# Reading a nanobody interface with a BRCT domain

Target, a BRCT domain of mouse PAX-interacting protein 1: PGGKPCSQHIISVTGFVDNDRDDLKLMAYLAGAKYTGYLCRSNTVLICKEPSGLKYEKAKEWRIPCVNAQWLGDILLGNFEALRQVQYS

Starting binder, a 113-residue nanobody: DVQLQASGGGSVQAGGSLRLSCVASQNILGMPLLGWYRQVPGSQRERVALIAGGRIDYAGSVEGRFTISRDNAKNSIYLQMNNLKPEDSAVYYCRALKSIFYWGQGTQVTVSS

In silico complex, binder last:
């Protein structure tokens, strides 16, 4: 809760719009991560609403872990086992 | 799956106070994001206050005047709104994340000069 558990992460998201995307960006910031609107090879994780779409396919191609929003939520709640989980592969 | 019921809105003179309540249909203890947004007609909903994990974020316009809190036993979150200004008039919505994002029904707050 008080730490920066995602300080080594560069997060992008896909499938989220408006307030949902904005809240995920805030959550990423609170967890200590960098956030990008695009996906590139330097991103370390992609948060997906669904396992589909161009970003998702590029993340799979580049072997970037794909996770859901609950992953980031669990980390903020202090459940650090989520840092090891692969949600979409 | 999660239903959120907001209440406590009303009309108040500038400088006054109101306390909003939001009751969730499920246990809020495990919800990583809980909070309040507000909306005036013709505008997007704007963030007012969020609890994200153990951290609280306020919009700059309400910091020092509004306080978000929770009562896990009552599955409720609250927004204490002090020193209200006409600019605070809006429909207030509670919001939660579990596996997906949820919105509550709005409650109207009207602050008159």
């Amino acid at each position: 809760p008080g730490g920066k558990p995602c300080s080594q992460h560069i997060i992008s998201v896909t499938g989220f719009v408006d307030n949902d995307r904005d809240d995920l960006k805030l959550m990423a910031y609170l967890a200590g991560a960098k956030y990008t609107g695009y996906l590139c090879r330097s991103n370390t994780v992609l948060i997906c609403k669904e396992p589909s779409g161009l970003k998702y396919e590029k993340a799979k191609e580049w072997r970037i872990p794909c996770v859901n929003a609950q992953w980031l939520g669990d980390i903020l709640l202090g459940n650090f086992e989520a840092l090891r989980q692969v949600q979409y592969s | 799956d999660v239903q959120l019921q907001a209440s406590g809105g009303g009309s108040v003179q500038a400088g006054g106070s109101l306390r909003l309540s939001c009751v969730a249909s499920q246990n809020i203890l495990g919800m990583p994001l809980l909070g309040w947004y507000r909306q005036v007609p013709g505008s997007q909903r704007e963030r007012v206050a969020l609890i994200a994990g153990g951290r609280i974020d306020y919009a700059g316009s309400v910091e020092g005047r509004f306080t978000i809190s929770r009562d896990n036993a009552k599955n409720s979150i609250y927004l204490q709104m002090n020193n209200l200004k006409p600019e605070d008039s809006a429909v207030y919505y509670c919001r939660a994340l579990k596996s997906i994002f949820y919105w509550g029904q709005g409650t109207q707050v009207t602050v008159s000069s």

The site is largely helical. One stretch of the target presents polar N19, D20 and D23 beside hydrophobic L24, L26, M27 and L30, and another runs from A69 to L77. Numbering is sequential along each chain, not by an antibody scheme. Every structure and binding effect here, however plausible, is computed rather than measured.

Each round makes two replacements in the template, the best design so far. Replaced residues always belong to the binder, and the residues they touch belong to the target.

## The rim and the CDR3 patch

Round 1. In CDR1, P32 rests on the target's G73 and L77. In CDR2, R55 lies against L30, hydrogen-bonds to the G3 and L30 backbones and sits near positive K4. Are P32→Y and R55→E predicted to give the target a stronger partner than the template?

Result: No, an equivalent one, so the template stays. Y32 adds contact with Q70 and a hydrogen bond to D74, while E55 keeps only the L30 packing. Gains and losses may cancel.

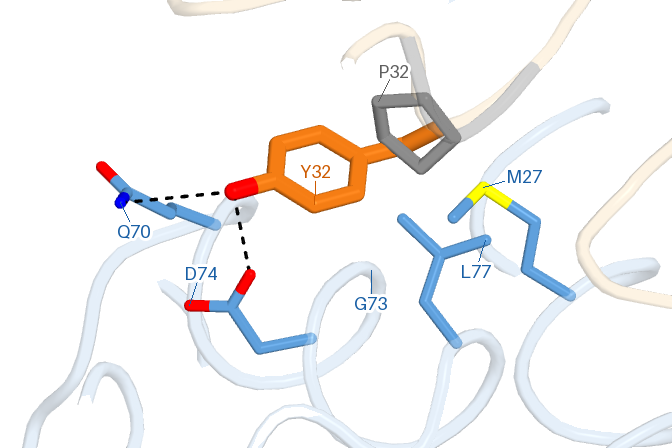
P32→Y near the target's G73, D74 and L77, with the old side chain gray, the new one orange and target residues blue. In every panel, a dashed line is a polar contact in that particular model; a bond that most other predictions lack is treated as absent in the text.

Round 2. In CDR3, L97 touches the target's M27, and F101 nestles against F16, D20, D23 and L24. Do L97→Y and F101→N compromise predicted binding?

Result: Yes, severely. Y97 only grazes F16 and A69, and N101 trades its packing for a hydrogen bond to D20. The binder's R45 and R95 also lose hold of N19. One polar bond probably cannot replace a buried ring.

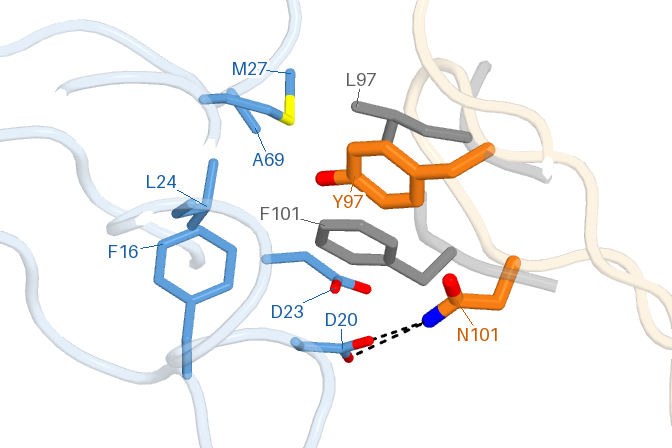
F101→N and L97→Y among the target's F16, D20, L24 and M27.

Round 3. G53 in CDR2 brushes the target's L76, and F101 occupies its patch by L24. Is the G53→Y, F101→R variant expected to retain less affinity?

Result: Yes, far less. No reliable pose emerges, so contacts cannot explain the loss.

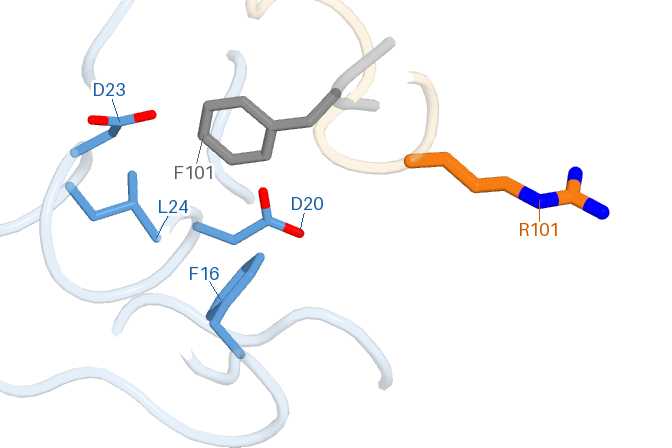
F101→R with the target's F16, D20, D23 and L24.

Round 4. G53 skims the target's L76, and D57, also in CDR2, leans on L26. Say whether G53→A with D57→N hurts or helps modelled binding.

Result: Neither, and the template stays. A53 settles against L76, while N57 finds no stable partner. A methyl group seems to fit at 53, though its gain may be offset at 57.

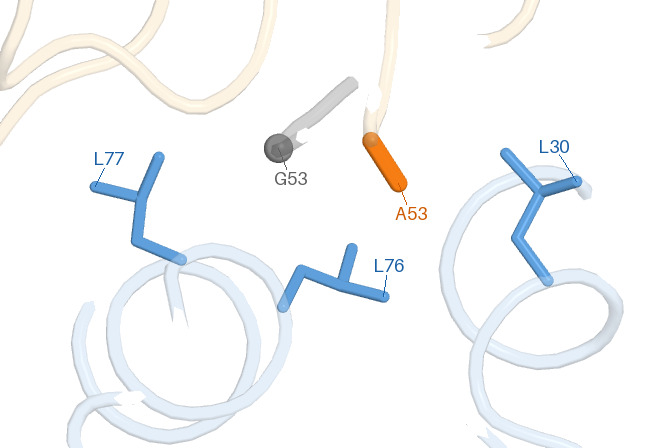
G53→A beside the target's L30, L76 and L77.

## CDR1 and the L76–L77 edge

Round 5. G30 in CDR1 grazes the target's L77, and L33 lies on D23 and M27. Is the G30→R, L33→P variant a weaker or stronger predicted partner?

Result: Weaker, it appears. R30 remains peripheral, and P33 contacts G73 and L76 instead. Some new packing forms elsewhere, but the binder's P32 leaves L77, and Y37 and R95 lose contacts with N19. Proline may reshape the loop and shift the binder.

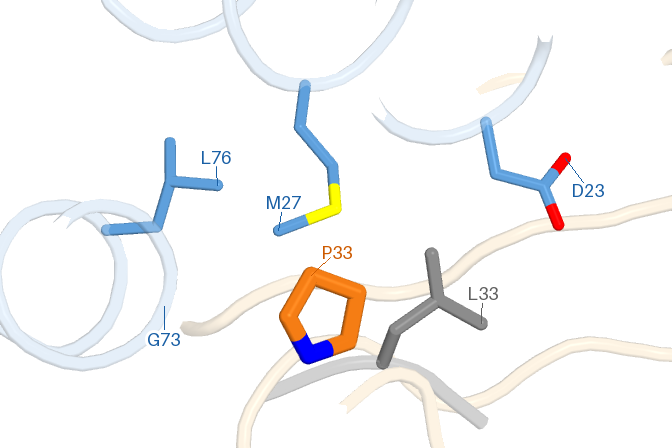
L33→P with the target's D23, M27, G73 and L76.

Round 6. G53 lies at the edge of the target's L76, and F101 against F16, D20, D23 and L24. Classify the predicted effect of G53→L with F101→Y as affinity-enhancing, affinity-reducing or neutral.

Result: Strongly affinity-reducing, with no dependable pose. Tyrosine adds only a hydroxyl, but a snug site might not accept it. The leucine could also be responsible.

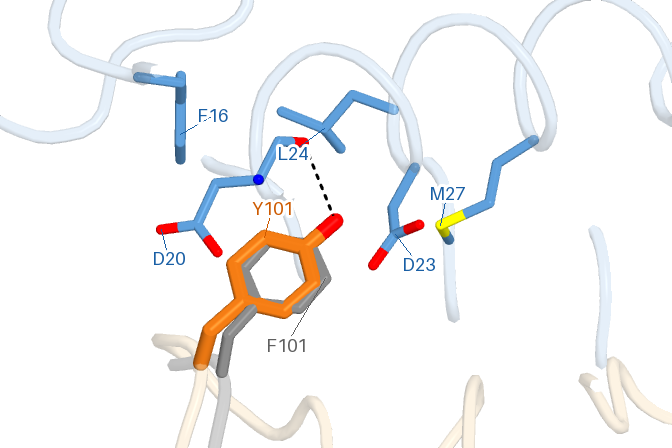
F101→Y near the target's F16, D23, L24 and M27.

Round 7. G30 has only a glancing contact with the target's L77, while P32 sits on G73 and L77. Are G30→D and P32→A predicted to give the target a stronger partner?

Result: Yes, a stronger one, which becomes the template. D30 and A32 touch the same residues as their predecessors, so these contacts do not explain the gain. A change in loop flexibility is one possibility.

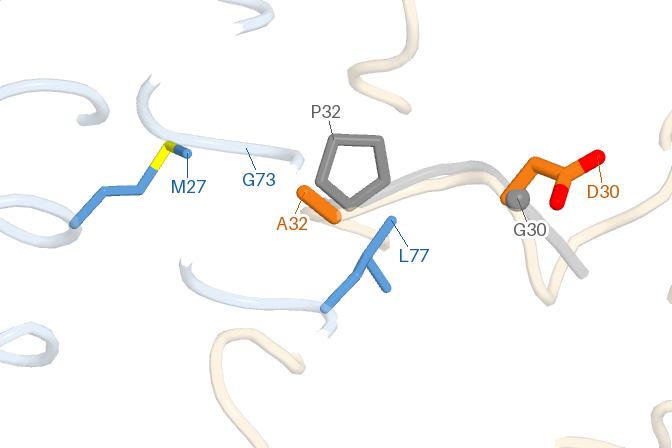
P32→A and G30→D beside the target's M27, G73 and L77.

## CDR3 and the N19–L24 stretch

Round 8. L97 meets the target's M27, and F101 covers the patch by L24. Do L97→V and F101→K compromise modelled binding?

Result: Yes, badly, leaving no trustworthy pose. Lysine might seem suited to the target's D20 and D23, but this pair removes hydrophobic surface at both positions.

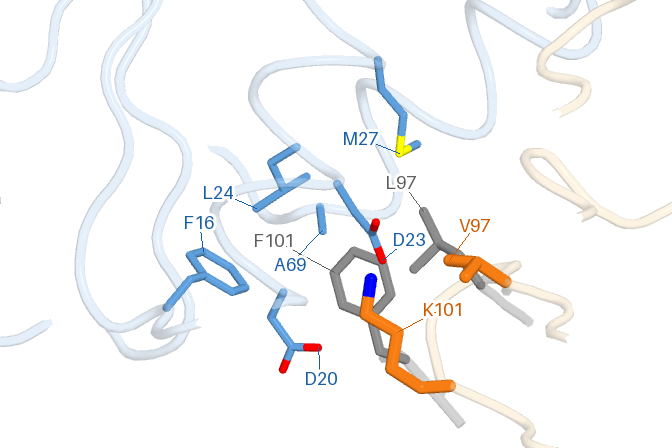
F101→K and L97→V with the target's D20, D23, L24 and M27.

Round 9. A52 in CDR2 just reaches the target's L30, and F101 keeps its usual patch. Is the A52→R, F101→Y variant expected to retain less affinity?

Result: Yes, much less, and its placement is uncertain. Tyrosine at 101 has now fared poorly with two different companions, which casts suspicion on it without isolating it.

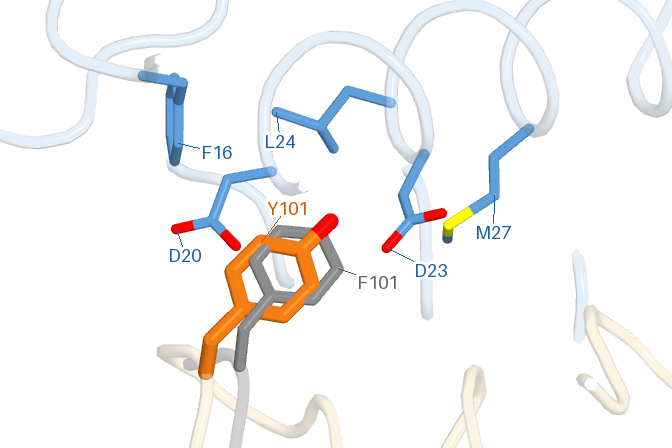
F101→Y beside the target's F16, D20, D23 and L24.

Round 10. R95 in CDR3 forms salt bridges with the target's D20 and D23, lies against N19 and hydrogen-bonds to its backbone. F101 packs alongside. Say whether R95→Q with F101→H hurts or helps predicted binding.

Result: It hurts greatly, and no convincing pose remains. Neutral glutamine cannot form salt bridges and histidine is more polar than phenylalanine, so two anchors may be weakened together.

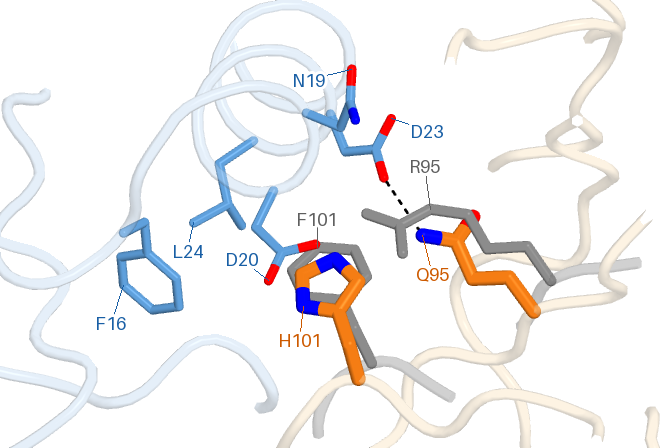
F101→H and R95→Q near the target's N19, D20, D23 and L24.

## CDR2 and L30

Round 11. M31 in CDR1 brushes the target's L77, and R55 in this template rests only on L30. Is the M31→V, R55→Y variant a weaker or stronger modelled partner?

Result: Weaker, it appears. Both new residues keep the old contacts, and the binder's R95 and L97 even add packing on D20 and A69 respectively. The contacts leave this loss unexplained.

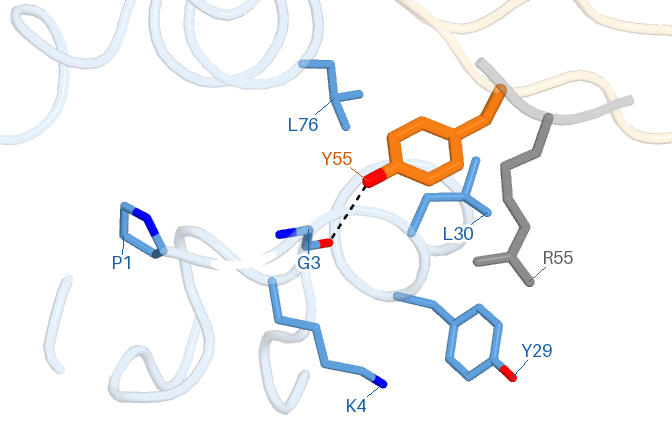
R55→Y near the target's K4, Y29 and L30.

Round 12. A52 skims the target's L30, and R55 lies against it. Classify the expected effect of A52→V with R55→D as enhancing, reducing or neutral.

Result: Affinity-enhancing, and this is the new template. V52 packs against M27 and L30, plausibly filling a hydrophobic gap. D55 keeps the L30 contact and may suit nearby K4 better than arginine, although the round with E55 brought no net gain.

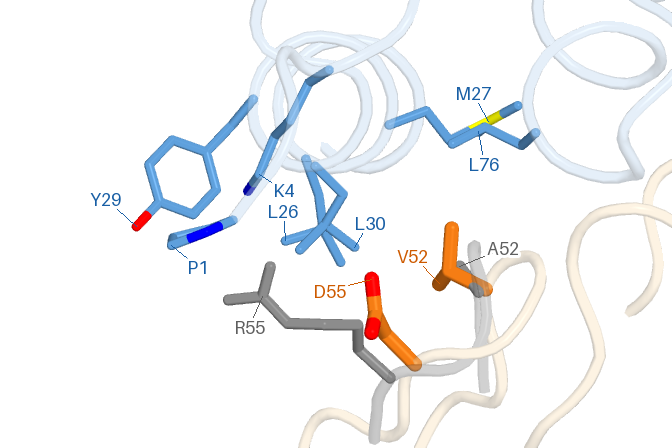
A52→V and R55→D with the target's K4, M27, L30 and L76.

## The face around D23 and M27

Round 13. A32 rests on the target's G73 and L77, and F101 on the patch beside D23. Are A32→K and F101→R predicted to give the target a stronger partner?

Result: No, a far weaker one, without a reliable pose. Both replacements put long, charged side chains where nonpolar ones packed, which probably carries a desolvation cost.

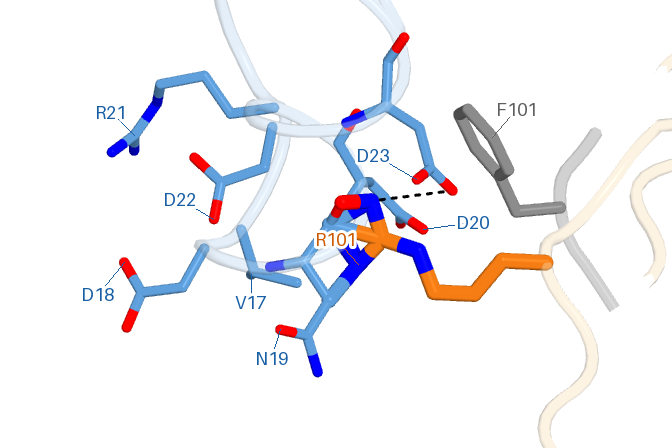
F101→R near the target's N19, D20, R21 and D23.

Round 14. L33 sits on the target's D23 and M27, and G53 grazes L76. Do L33→Y and G53→M compromise predicted binding?

Result: Yes, severely. Y33 keeps its packing and hydrogen-bonds to D23, M53 reaches L76 and L77, and the binder's R47 gains a salt bridge to D23. However, R45 and R95 lose contacts with N19, and F101 leaves F16. The added bulk may push the binder off its seat.

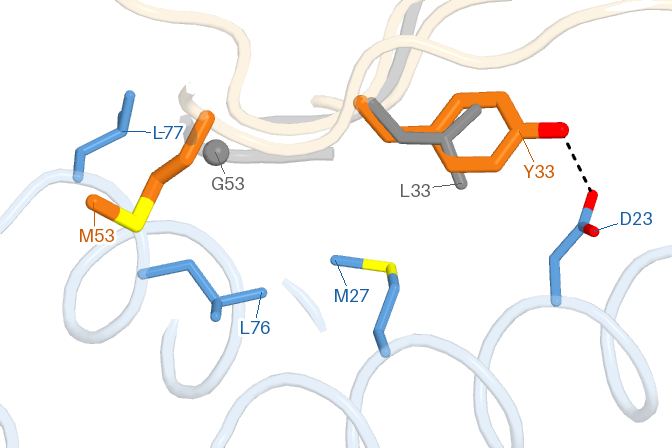
L33→Y and G53→M against the target's D23, M27, L76 and L77.

Round 15. L33 and F101 both touch the target's D23, with L33 also on M27 and F101 on F16, D20 and L24. Is the L33→T, F101→K variant expected to retain less affinity?

Result: Yes, far less. The pose is unresolved, but losing two hydrophobic side chains at once is a plausible cause.

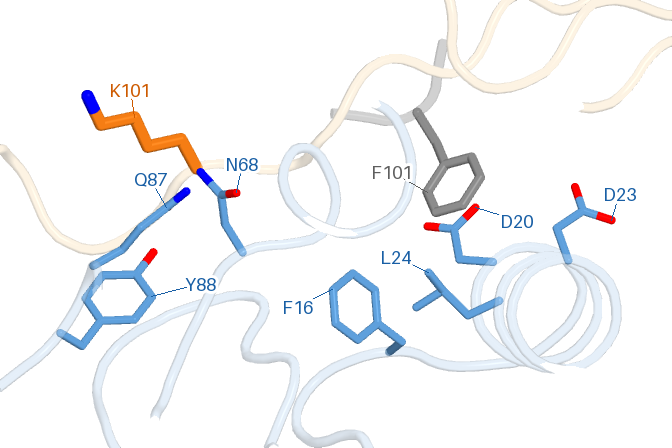
F101→K, with the variant laid onto the earlier design's pose, near the target's F16, D20, D23 and L24.

Round 16. S99 in CDR3 lightly touches the target's A69 and Q70, and F101 fills its patch. Say whether S99→N with F101→M hurts or helps modelled binding.

Result: It hurts, though less than the other pairs that change F101. N99 grazes Q70, M101 holds only D20 and L24, and the binder's R95 stops packing on N19. Methionine seems a partial substitute, hydrophobic but lacking the broad ring.

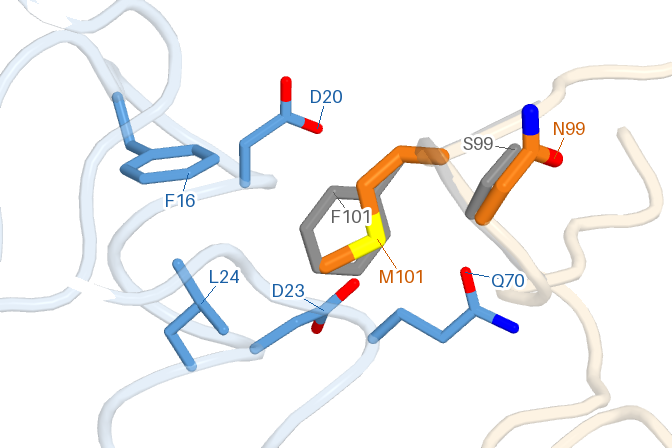
F101→M and S99→N with the target's F16, D20, L24 and Q70.

## Around A69, Q70 and L76

Round 17. G53 brushes the target's L76, and L97 leans on M27. Is the G53→D, L97→I variant a weaker or stronger predicted partner?

Result: Much weaker, it appears. The contacts are unchanged and offer no explanation. A charge beside L76, the loss of glycine's flexibility or isoleucine's branching could each contribute.

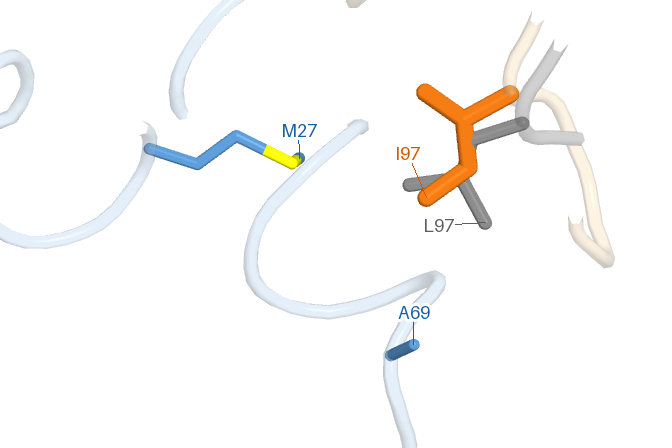
L97→I beside the target's M27 and A69.

Round 18. L29 in CDR1 skims the target's L77, and F101 lies on F16, D20, D23 and L24. Classify the predicted effect of L29→S with F101→R as enhancing, reducing or neutral.

Result: Strongly affinity-reducing. S29 has no lasting contact, R101 instead makes backbone hydrogen bonds with N68 and Q70, and the binder's R95 lets go of N19. This suggests that CDR3 shifts once the ring is gone.

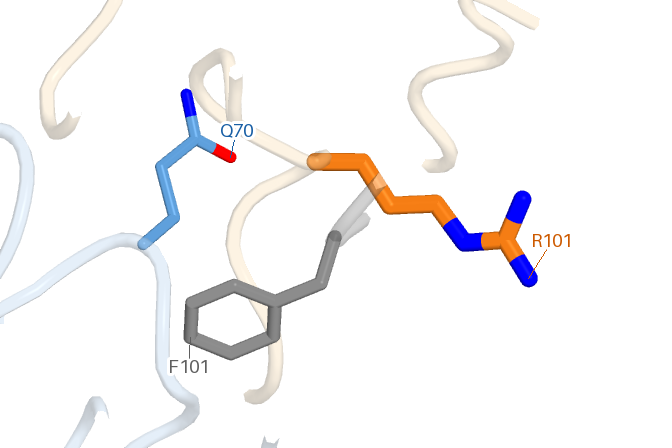
F101→R, with the old binder laid onto the new pose, beside the target's Q70.

Round 19. G54 in CDR2 grazes the target's L76, and L97 touches M27. Are G54→P and L97→F predicted to give the target a stronger partner?

Result: Yes, a stronger one, and it becomes the template. F97 spans M27, A69 and Q70, the binder's S99 gains a hydrogen bond to Q70, and F101 exchanges F16 for M27. P54 remains peripheral but may stiffen CDR2. The ring plausibly bridges the two helical stretches, though neither replacement is tested alone.

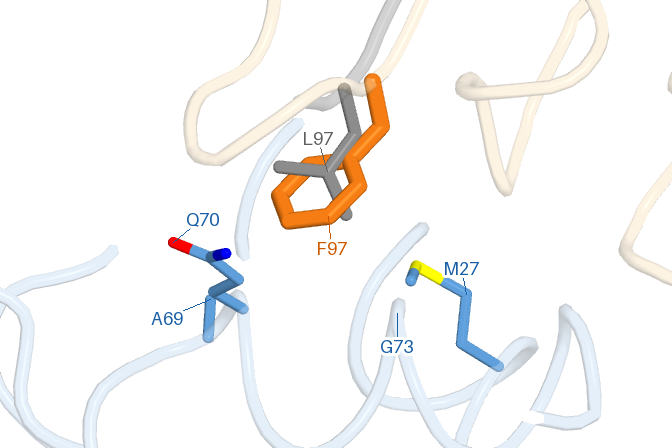
L97→F among the target's M27, A69, Q70 and G73.

## The whole interface

The best design carries G30→D, P32→A, A52→V, G54→P, R55→D and L97→F. It is predicted to bind far better than the start, with a confidently modelled interface.

Final binder: DVQLQASGGGSVQAGGSLRLSCVASQNILDMALLGWYRQVPGSQRERVALIVGPDIDYAGSVEGRFTISRDNAKNSIYLQMNNLKPEDSAVYYCRAFKSIFYWGQGTQVTVSS

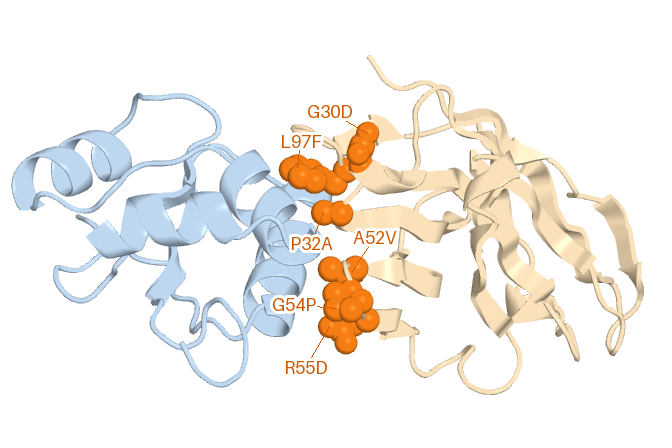
The final complex, with the target pale blue, the binder pale orange and side chains that differ from the start as orange spheres.

## What this target wants

The predictions favor a polar anchor beside close hydrophobic packing. The binder's R95 supplies a positive charge for the target's D20 and D23, while framework residues Y37, R45 and W103 help hold N19. Designs that loosen the hold on N19 fare worse, even when they gain contacts elsewhere.

Around the target's M27, the models favor phenylalanine at binder positions 101 and 97, leucine at 33 and a compact hydrophobic valine at 52. At the rim, they favor alanine at 32, proline at 54 and aspartate at 30 and 55. Because replacements come in pairs, these preferences are inferences.

Above all, the predictions argue against replacing F101: every variant that does so loses ground, whether the newcomer is charged, polar, flexible or another aromatic. They also discourage anything beyond alanine at 53, replacing L33, removing the charge at 95 and putting β-branched side chains at 97.